Student: The target is a LysM domain-containing protein from a Puniceicoccaceae bacterium: MLGSSNFGVNPANQTTGAQSEDPPINPRLVPKSYVVKSGDTLSKISKQFYGTENRWNDIYQANRDRLSSARSLRVGQELLIP
The starting minibinder is: SSSLGGVPEKEIQEAVDMILALLEDKGYIKEGKATPEVIEKIFAKLPEKMQEKAKKNPEMKKVIIERAVAQAKKEAAS

Structure prediction before any mutation:
């Protein structure tokens, strides 16, 4: 007869469940959003997310609905990272 | 009827803004390194369609470089 008399496992390890939820949305598979910070450029954001400055235009094109130019980033503006 | 395609000023300014963004990222505007020679290298980092348009229209490319240099000097002086 298995009772719930074993306390050593319950309180410490219950926090790991946050990583076991793959089925709904994997954030790495969904286009990320990013809030522009002071001093950001498309090239710097490209380096941050892709490891290379060379994909800055992919970010620019994905956000043409809200960016009028490659220099029109505004602090606090939300960008989609494709 | 594409009025966007008939406005060379808009395409010129878009290219200038891309060049300035790339120069700014390298710190070249503040360092006074926004020279025509450096900007020629930046051209290779522009979208391929824009590079092709500049090849077909050398006067447009010349205007883009001159504006990028002038704007960068203005920003460095402030």
């Amino acid at each position: 007869m298995l009772g719930s008399s074993n306390f050593g496992v319950n309180p410490a390890n219950q926090t790991t469940g946050a990583q076991s939820e793959d089925p709904p949305i994997n954030p790495r598979l969904v286009p990320k959003s990013y809030v522009v910070k002071s001093g950001d450029t498309l090239s710097k954001i490209s380096k941050q997310f892709y490891g290379t400055e060379n994909r800055w235009n992919d970010i620019y094109q994905a956000n043409r609905d809200r960016l009028s130019s490659a220099r029109s980033l505004r602090v606090g503006q939300e960008l989609l990272i494709p | 009827s594409s009025s966007l395609g008939g406005v060379p000023e808009k395409e010129i300014q878009e290219a200038v803004d891309m060049i300035l963004a790339l120069l700014e990222d390298k710190g070249y505007i503040k360092e006074g390194k926004a020279t025509p020679e450096v900007i020629e290298k930046i051209f290779a980092k522009l979208p391929e369609k824009m590079q092709e348009k500049a090849k077909k229209n050398p006067e447009m490319k010349k205007v883009i470089i001159e504006r990028a240099v002038a704007q960068a000097k203005k920003e460095a002086a402030s």

Tutor: All the structures and binding outcomes here are computational estimates, and none has been measured.

Student: The first step is D25S+I42M. In the binder's first helix, Asp25 hydrogen-bonds to target Thr41, rests against Thr41 and Lys44, and lies near Glu53. Ile42, in its second helix, has no lasting target contact. With only these edits, would predicted binding stay the same?

Tutor: No, it would increase, and this becomes the parent sequence. Ser25 keeps the hydrogen bond and packing with Thr41 but loses Lys44, while Met42 stays off the target. Removing a negative charge near Glu53 plausibly relieves repulsion, though neither edit can take the credit alone.

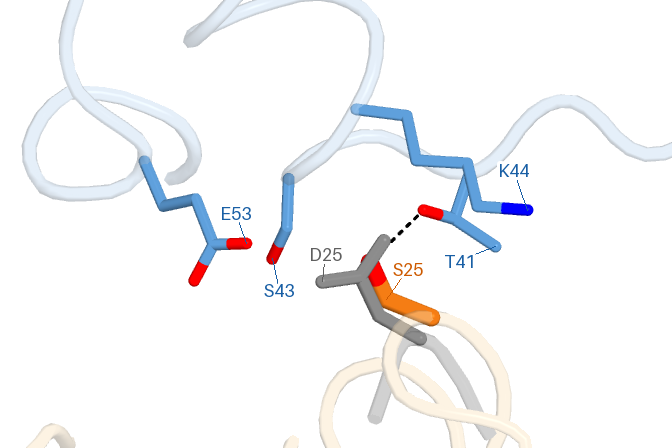
D25S is shown with target Thr41, Ser43, Lys44 and Glu53, with the old side chain gray, the new one orange and target residues blue. Here and below, any dashes link polar atoms that lie close in one sampled model; some don't hold up in repeat predictions, and the text doesn't count them.

Student: Binder Glu24, in the first helix, forms a salt bridge with Arg71 on a target loop. What's the verdict on E24T?

Tutor: Unfavorable: much weaker predicted binding, so the parent stays. The variant has no reliable placement on the target. Threonine is short, uncharged and less suited to helices, so losing the salt bridge is a likely cause.

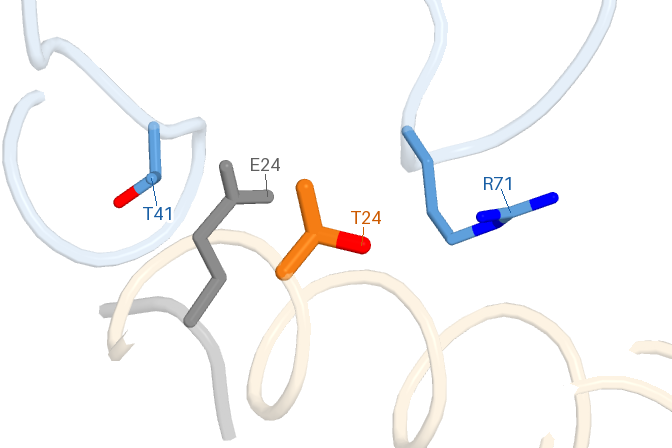
E24T is shown with target Thr41 and Arg71.

Student: Binder Ser25 hydrogen-bonds to target Thr41 and sits against it. Real talk, is S25G bad news for binding?

Tutor: No, the prediction is neutral, and we keep serine. Gly25 only grazes target Thr41, Ser43 and Lys44. The hydrogen bond seems dispensable, which suggests that any benefit of replacing aspartate comes from shedding its charge.

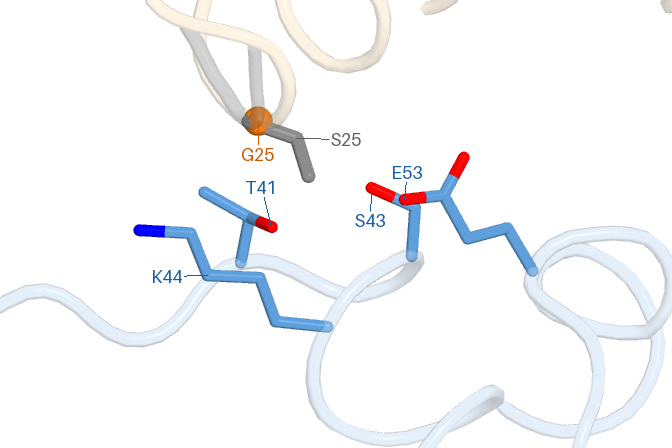
S25G is shown with target Thr41, Ser43, Lys44 and Glu53.

Student: Binder Lys26 forms a salt bridge with target Glu53, and Ile29, in a binder loop, just brushes target Arg71. If K26T+I29Y were the only difference from the parent, would predicted binding hold steady?

Tutor: No, it would decrease, so both edits are dropped. Thr26 has no lasting contact, Tyr29 still only brushes Arg71, and binder Ser25 loses its hydrogen bond to Thr41. The missing charge pair is a plausible cause, but the tyrosine may contribute.

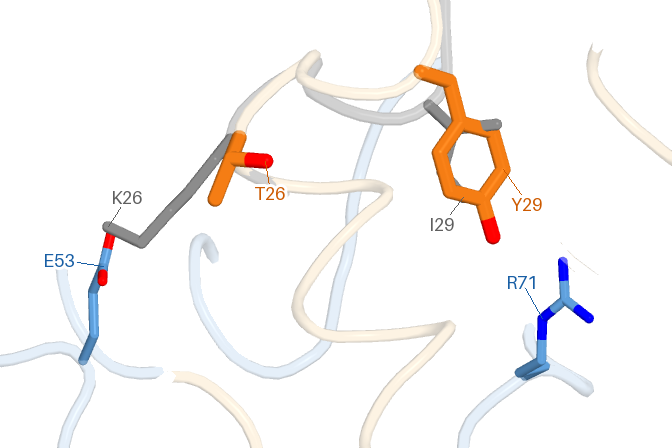
K26T+I29Y is shown with target Glu53 and Arg71.

Student: Binder Glu14, in the first helix, hydrogen-bonds to Tyr60 on a target helix. How is E14K judged?

Tutor: Unfavorable: predicted binding falls sharply, with no dependable pose, and the parent stands. Lysine cannot accept that hydrogen bond. It also brings positive charge near target Arg64, which pairs with Glu14 in the starting design, so repulsion probably adds to the loss.

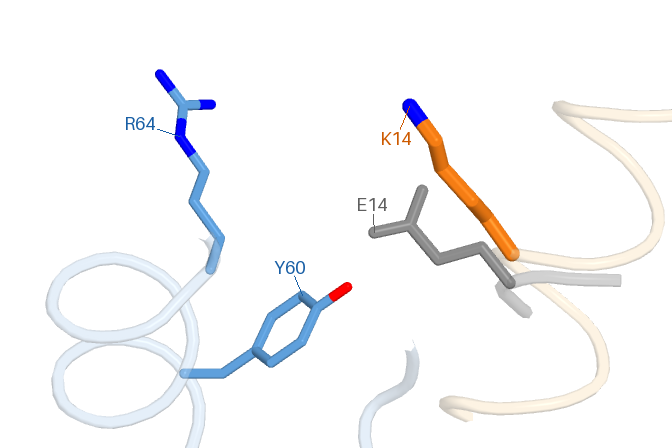
E14K is shown with target Tyr60 and Arg64.

Student: Leu4, in a loop near the binder's start, has no stable contact with the target. Is L4I bad news?

Tutor: No, good news: predicted binding rises, and this is the new parent sequence. Ile4 stays off the target too. Elsewhere, binder Lys45 gains a backbone hydrogen bond to target Trp56, while binder Asp17 stops packing against target Arg71. A subtle shift in the binder's fit is possible, but the contacts don't show how this edit would cause it.

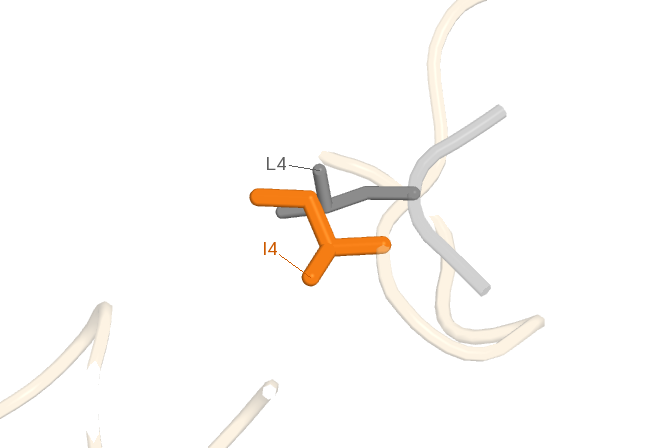
L4I is shown, with no target residue close enough to draw.

Student: Binder Ser3 is in that same loop, off the target, while Ser25 still hydrogen-bonds to target Thr41. Would S3N+S25G leave predicted binding unchanged?

Tutor: Yes, about the same, so the parent stays. Asn3 finds no partner, Gly25 only skims the target, and binder Glu24 now leans on Thr41. That contact might offset the loss of serine's side chain.

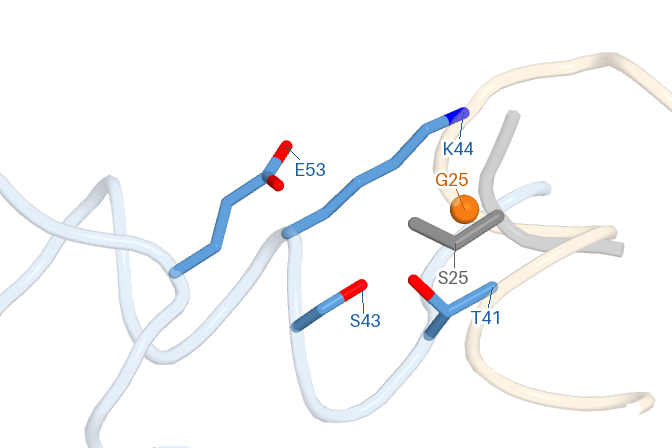
S25G is shown with target Thr41, Ser43, Lys44 and Glu53.

Student: Binder Ala21, in the first helix, nestles against target Ala70. Pro47, in a binder loop, rests on target Trp56 and Asn57. What's the verdict on A21L+P47N?

Tutor: Unfavorable: far weaker predicted binding and no trustworthy pose, so neither edit is kept. Leucine may be too bulky for alanine's space, and asparagine replaces a rigid, nonpolar ring with a polar group. Either could be responsible.

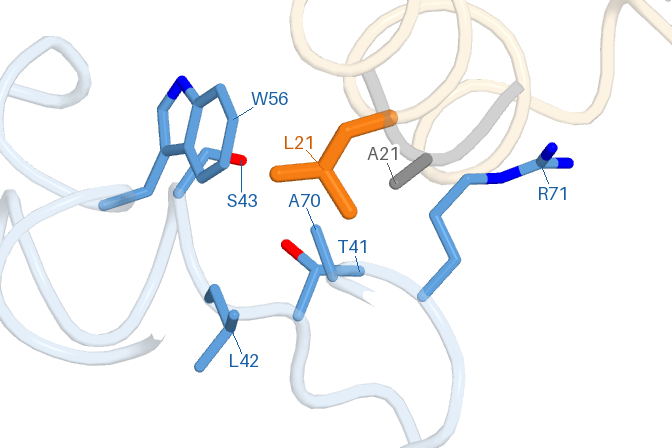
A21L is shown with target Thr41, Leu42, Ser43, Trp56, Ala70 and Arg71.

Student: Binder Lys53, in the third helix, makes no lasting target contact, and Ser25 has its hydrogen bond to target Thr41. Honestly, does S25G+K53L hurt?

Tutor: No, it's neutral in the prediction, and the parent is unchanged. Leu53 stays clear of the target, Gly25 makes only glancing contact, and binder Glu24 again settles against Thr41. The interface appears to need neither original side chain.

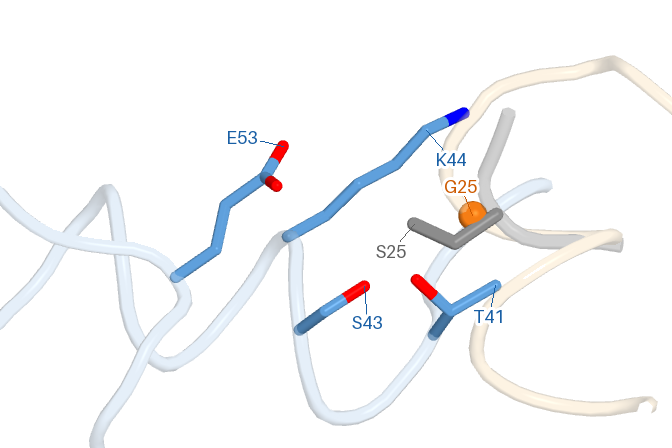
S25G is shown with target Thr41, Ser43, Lys44 and Glu53.

Student: In the binder's first helix, Leu20 lies against target Arg71 and Leu22 against target Trp56. If L20V+L22V were the only difference, would predicted binding remain the same?

Tutor: No, it would drop steeply, with no convincing placement, so both leucines stay. Valine is nonpolar too, but it is shorter and branches next to the backbone. It may fail to reach the tryptophan ring or arginine's long side chain, or it may weaken the helix. We can't tell which position matters more.

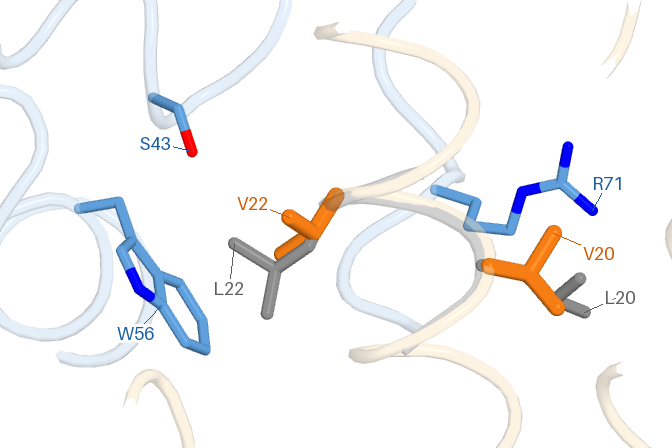
L20V+L22V is laid onto the parent's pose, with target Ser43, Trp56 and Arg71.

Student: Ser2, in the binder's opening loop, has no steady partner on the target. What's the call on S2N?

Tutor: Indifferent: no real change in predicted binding, and it isn't adopted. Asn2 has no partner either, as you might expect from a polar swap away from the interface.

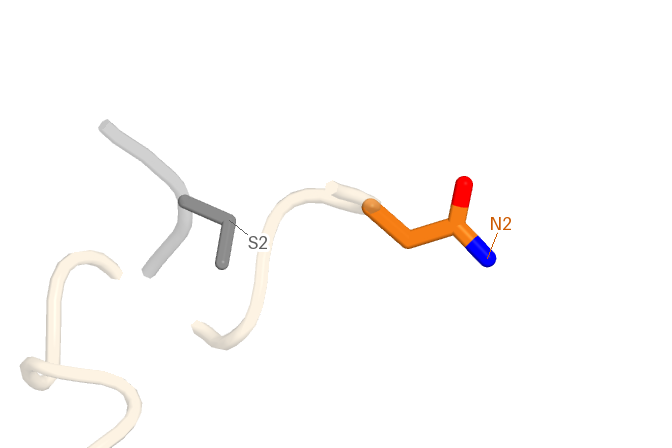
S2N is shown with the parent laid onto the new pose and no target residue close enough to draw.

Student: In the current parent, binder Glu14 hydrogen-bonds to target Tyr60 and forms a salt bridge with Arg64, while binder Leu20 rests on target Arg71. Is E14D+L20G bad news?

Tutor: Yes, predicted binding suffers badly, the pose is uncertain, and the parent stays. Aspartate keeps the charge but may not reach glutamate's partners. Glycine removes the packing side chain and can loosen a helix. With both changed, this doesn't establish that aspartate alone is harmful.

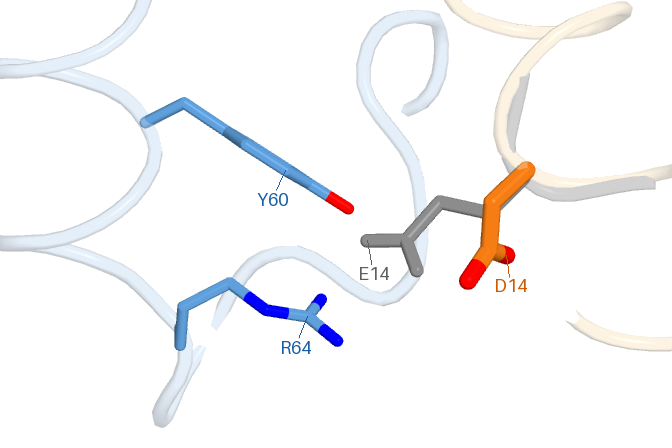
E14D is laid onto the parent's pose, with target Tyr60 and Arg64.

Student: Binder Ser25 still touches and hydrogen-bonds to target Thr41. With S25G alone, now in the parent carrying Ile4, would predicted binding stay level?

Tutor: Yes, it would, and serine remains. Gly25 makes only faint contact with target Thr41, Ser43 and Lys44. This time Glu24 gains no packing on Thr41, so glycine seems tolerable even without that compensation.

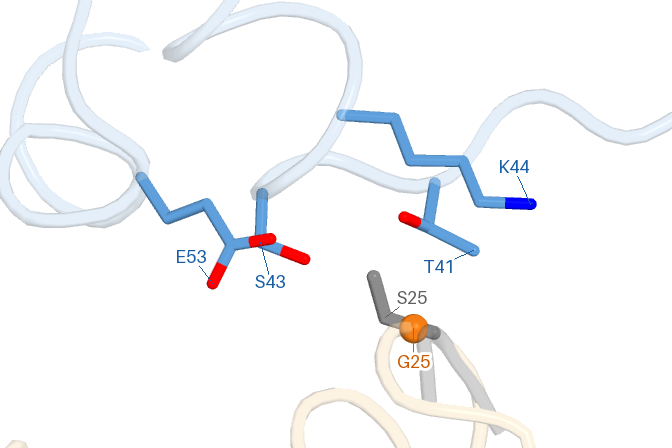
S25G is shown with target Thr41, Ser43, Lys44 and Glu53.

Student: Binder Lys10 is in the first helix, with no persistent target contact. What's the verdict on K10S?

Tutor: Indifferent: predicted binding is essentially unchanged, so the parent is kept. Ser10 doesn't engage the target either, which suggests this part of the helix contributes little directly.

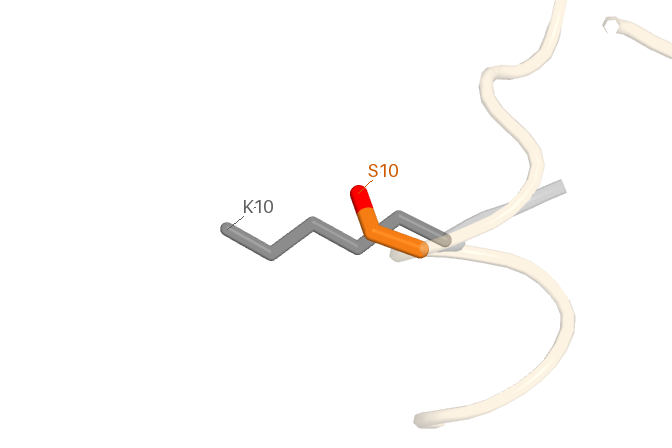
K10S is shown, with no target residue close enough to draw.

Student: Back to binder Leu20 on target Arg71, and binder Leu22 on target Trp56. Real talk, does L20Y+L22E hurt?

Tutor: Yes, predicted binding suffers heavily, with no reliable pose, and we discard both edits. Glutamate is a poor match for tryptophan's nonpolar face, and tyrosine may crowd Arg71. Alongside the valine result, this suggests that leucine's shape suits at least one of these sites.

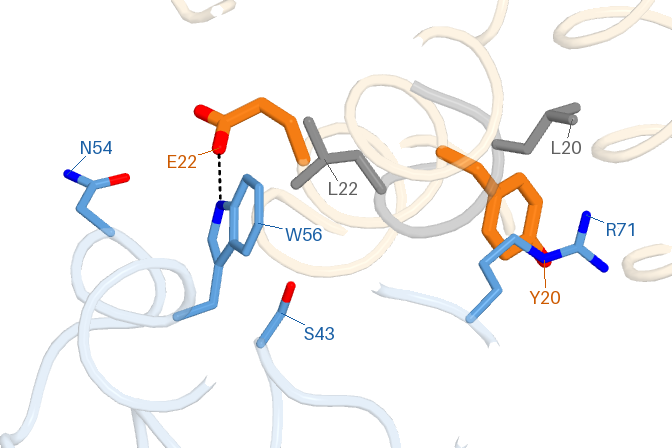
L20Y+L22E is shown with target Ser43, Asn54, Trp56 and Arg71.

Student: Binder Pro47 sits against target Trp56 and Asn57. If P47A were the only difference, would predicted binding remain the same?

Tutor: No, it would decrease greatly, so proline stays. No clear pose emerges. Proline's ring probably both fits against the tryptophan and stiffens the binder loop, and neither alanine nor asparagine can reproduce that. Losing it could be enough to explain A21L+P47N, leaving the effect of Leu21 unresolved.

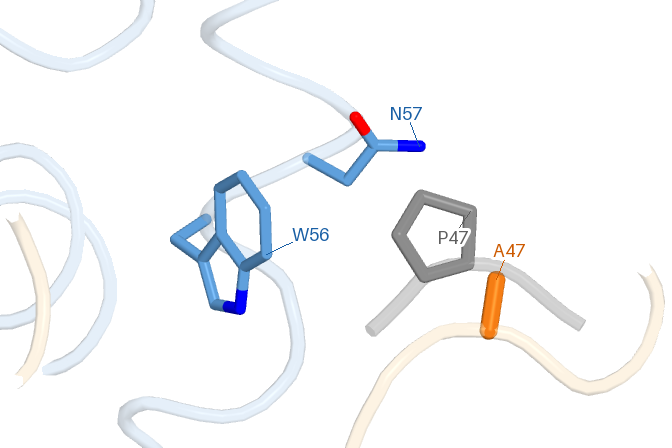
P47A is laid onto the parent's pose, with target Trp56 and Asn57.

Student: Binder Glu24 forms a salt bridge with target Arg71, and binder Lys26 with target Glu53. What's the verdict on E24V+K26D?

Tutor: Unfavorable: much weaker predicted binding and no credible placement, so the parent stands. Valine, like threonine, cannot pair with arginine's charge, and aspartate would put a negative charge near Glu53. Both probably hurt, though their shares can't be separated.

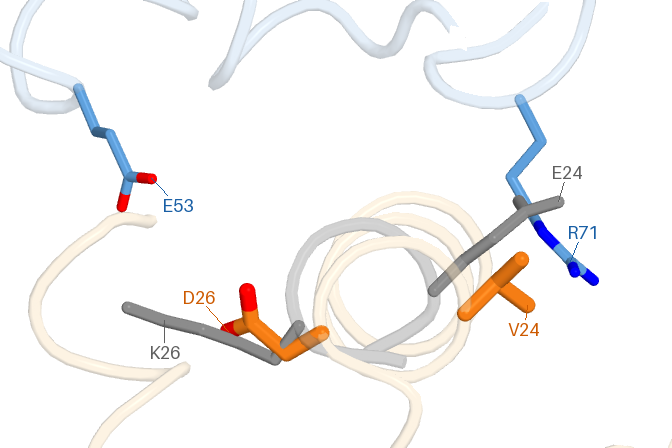
E24V+K26D is laid onto the parent's pose, with target Glu53 and Arg71.

Student: Which design comes out best overall?

Tutor: The one carrying L4I+D25S+I42M, which has a confidently modelled interface and is predicted to bind far better than the start. Its sequence is: SSSIGGVPEKEIQEAVDMILALLESKGYIKEGKATPEVIEKMFAKLPEKMQEKAKKNPEMKKVIIERAVAQAKKEAAS

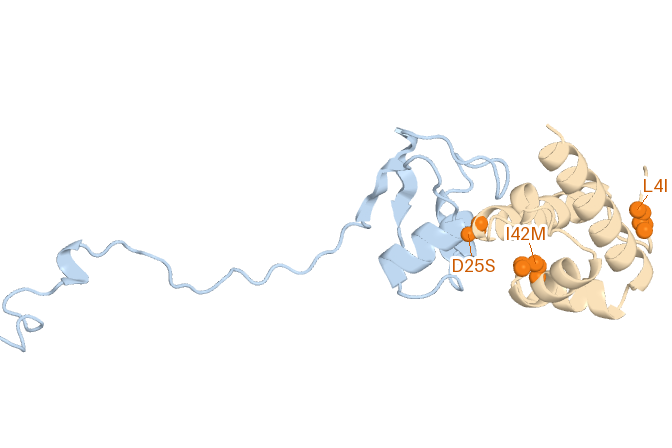
The final complex is shown with the target pale blue, the binder pale orange and the side chains that differ from the start as orange spheres.

Student: So what does this target want from a binder?

Tutor: The predictions favor nonpolar packing around target Trp56, supported by matched charges. Binder Met18, Leu22 and Pro47 cover that tryptophan, and the backbone of Lys45 hydrogen-bonds to it. On the target's 69–71 loop, binder Asp17 meets Ser69, Ala21 meets Ala70, and Leu20 lies along Arg71. Among these, the evidence is clearest for keeping Pro47. The leucines are only changed alongside other edits, and Asp17, Met18 and Lys45 are never varied.

For the charges, the predictions favor binder Glu14 facing target Tyr60 and Arg64, Glu24 facing Arg71, and, less certainly, Lys26 facing Glu53. Binder Glu75 also pairs with Arg71, though it is untested. Position 25 does well with a small, uncharged residue, either serine or glycine. Ile4 is favored too, for reasons the contacts leave open.

The predictions argue against reversing or removing those paired charges, placing an acid near target Glu53, swapping out both interface leucines, or giving up the proline beside Trp56.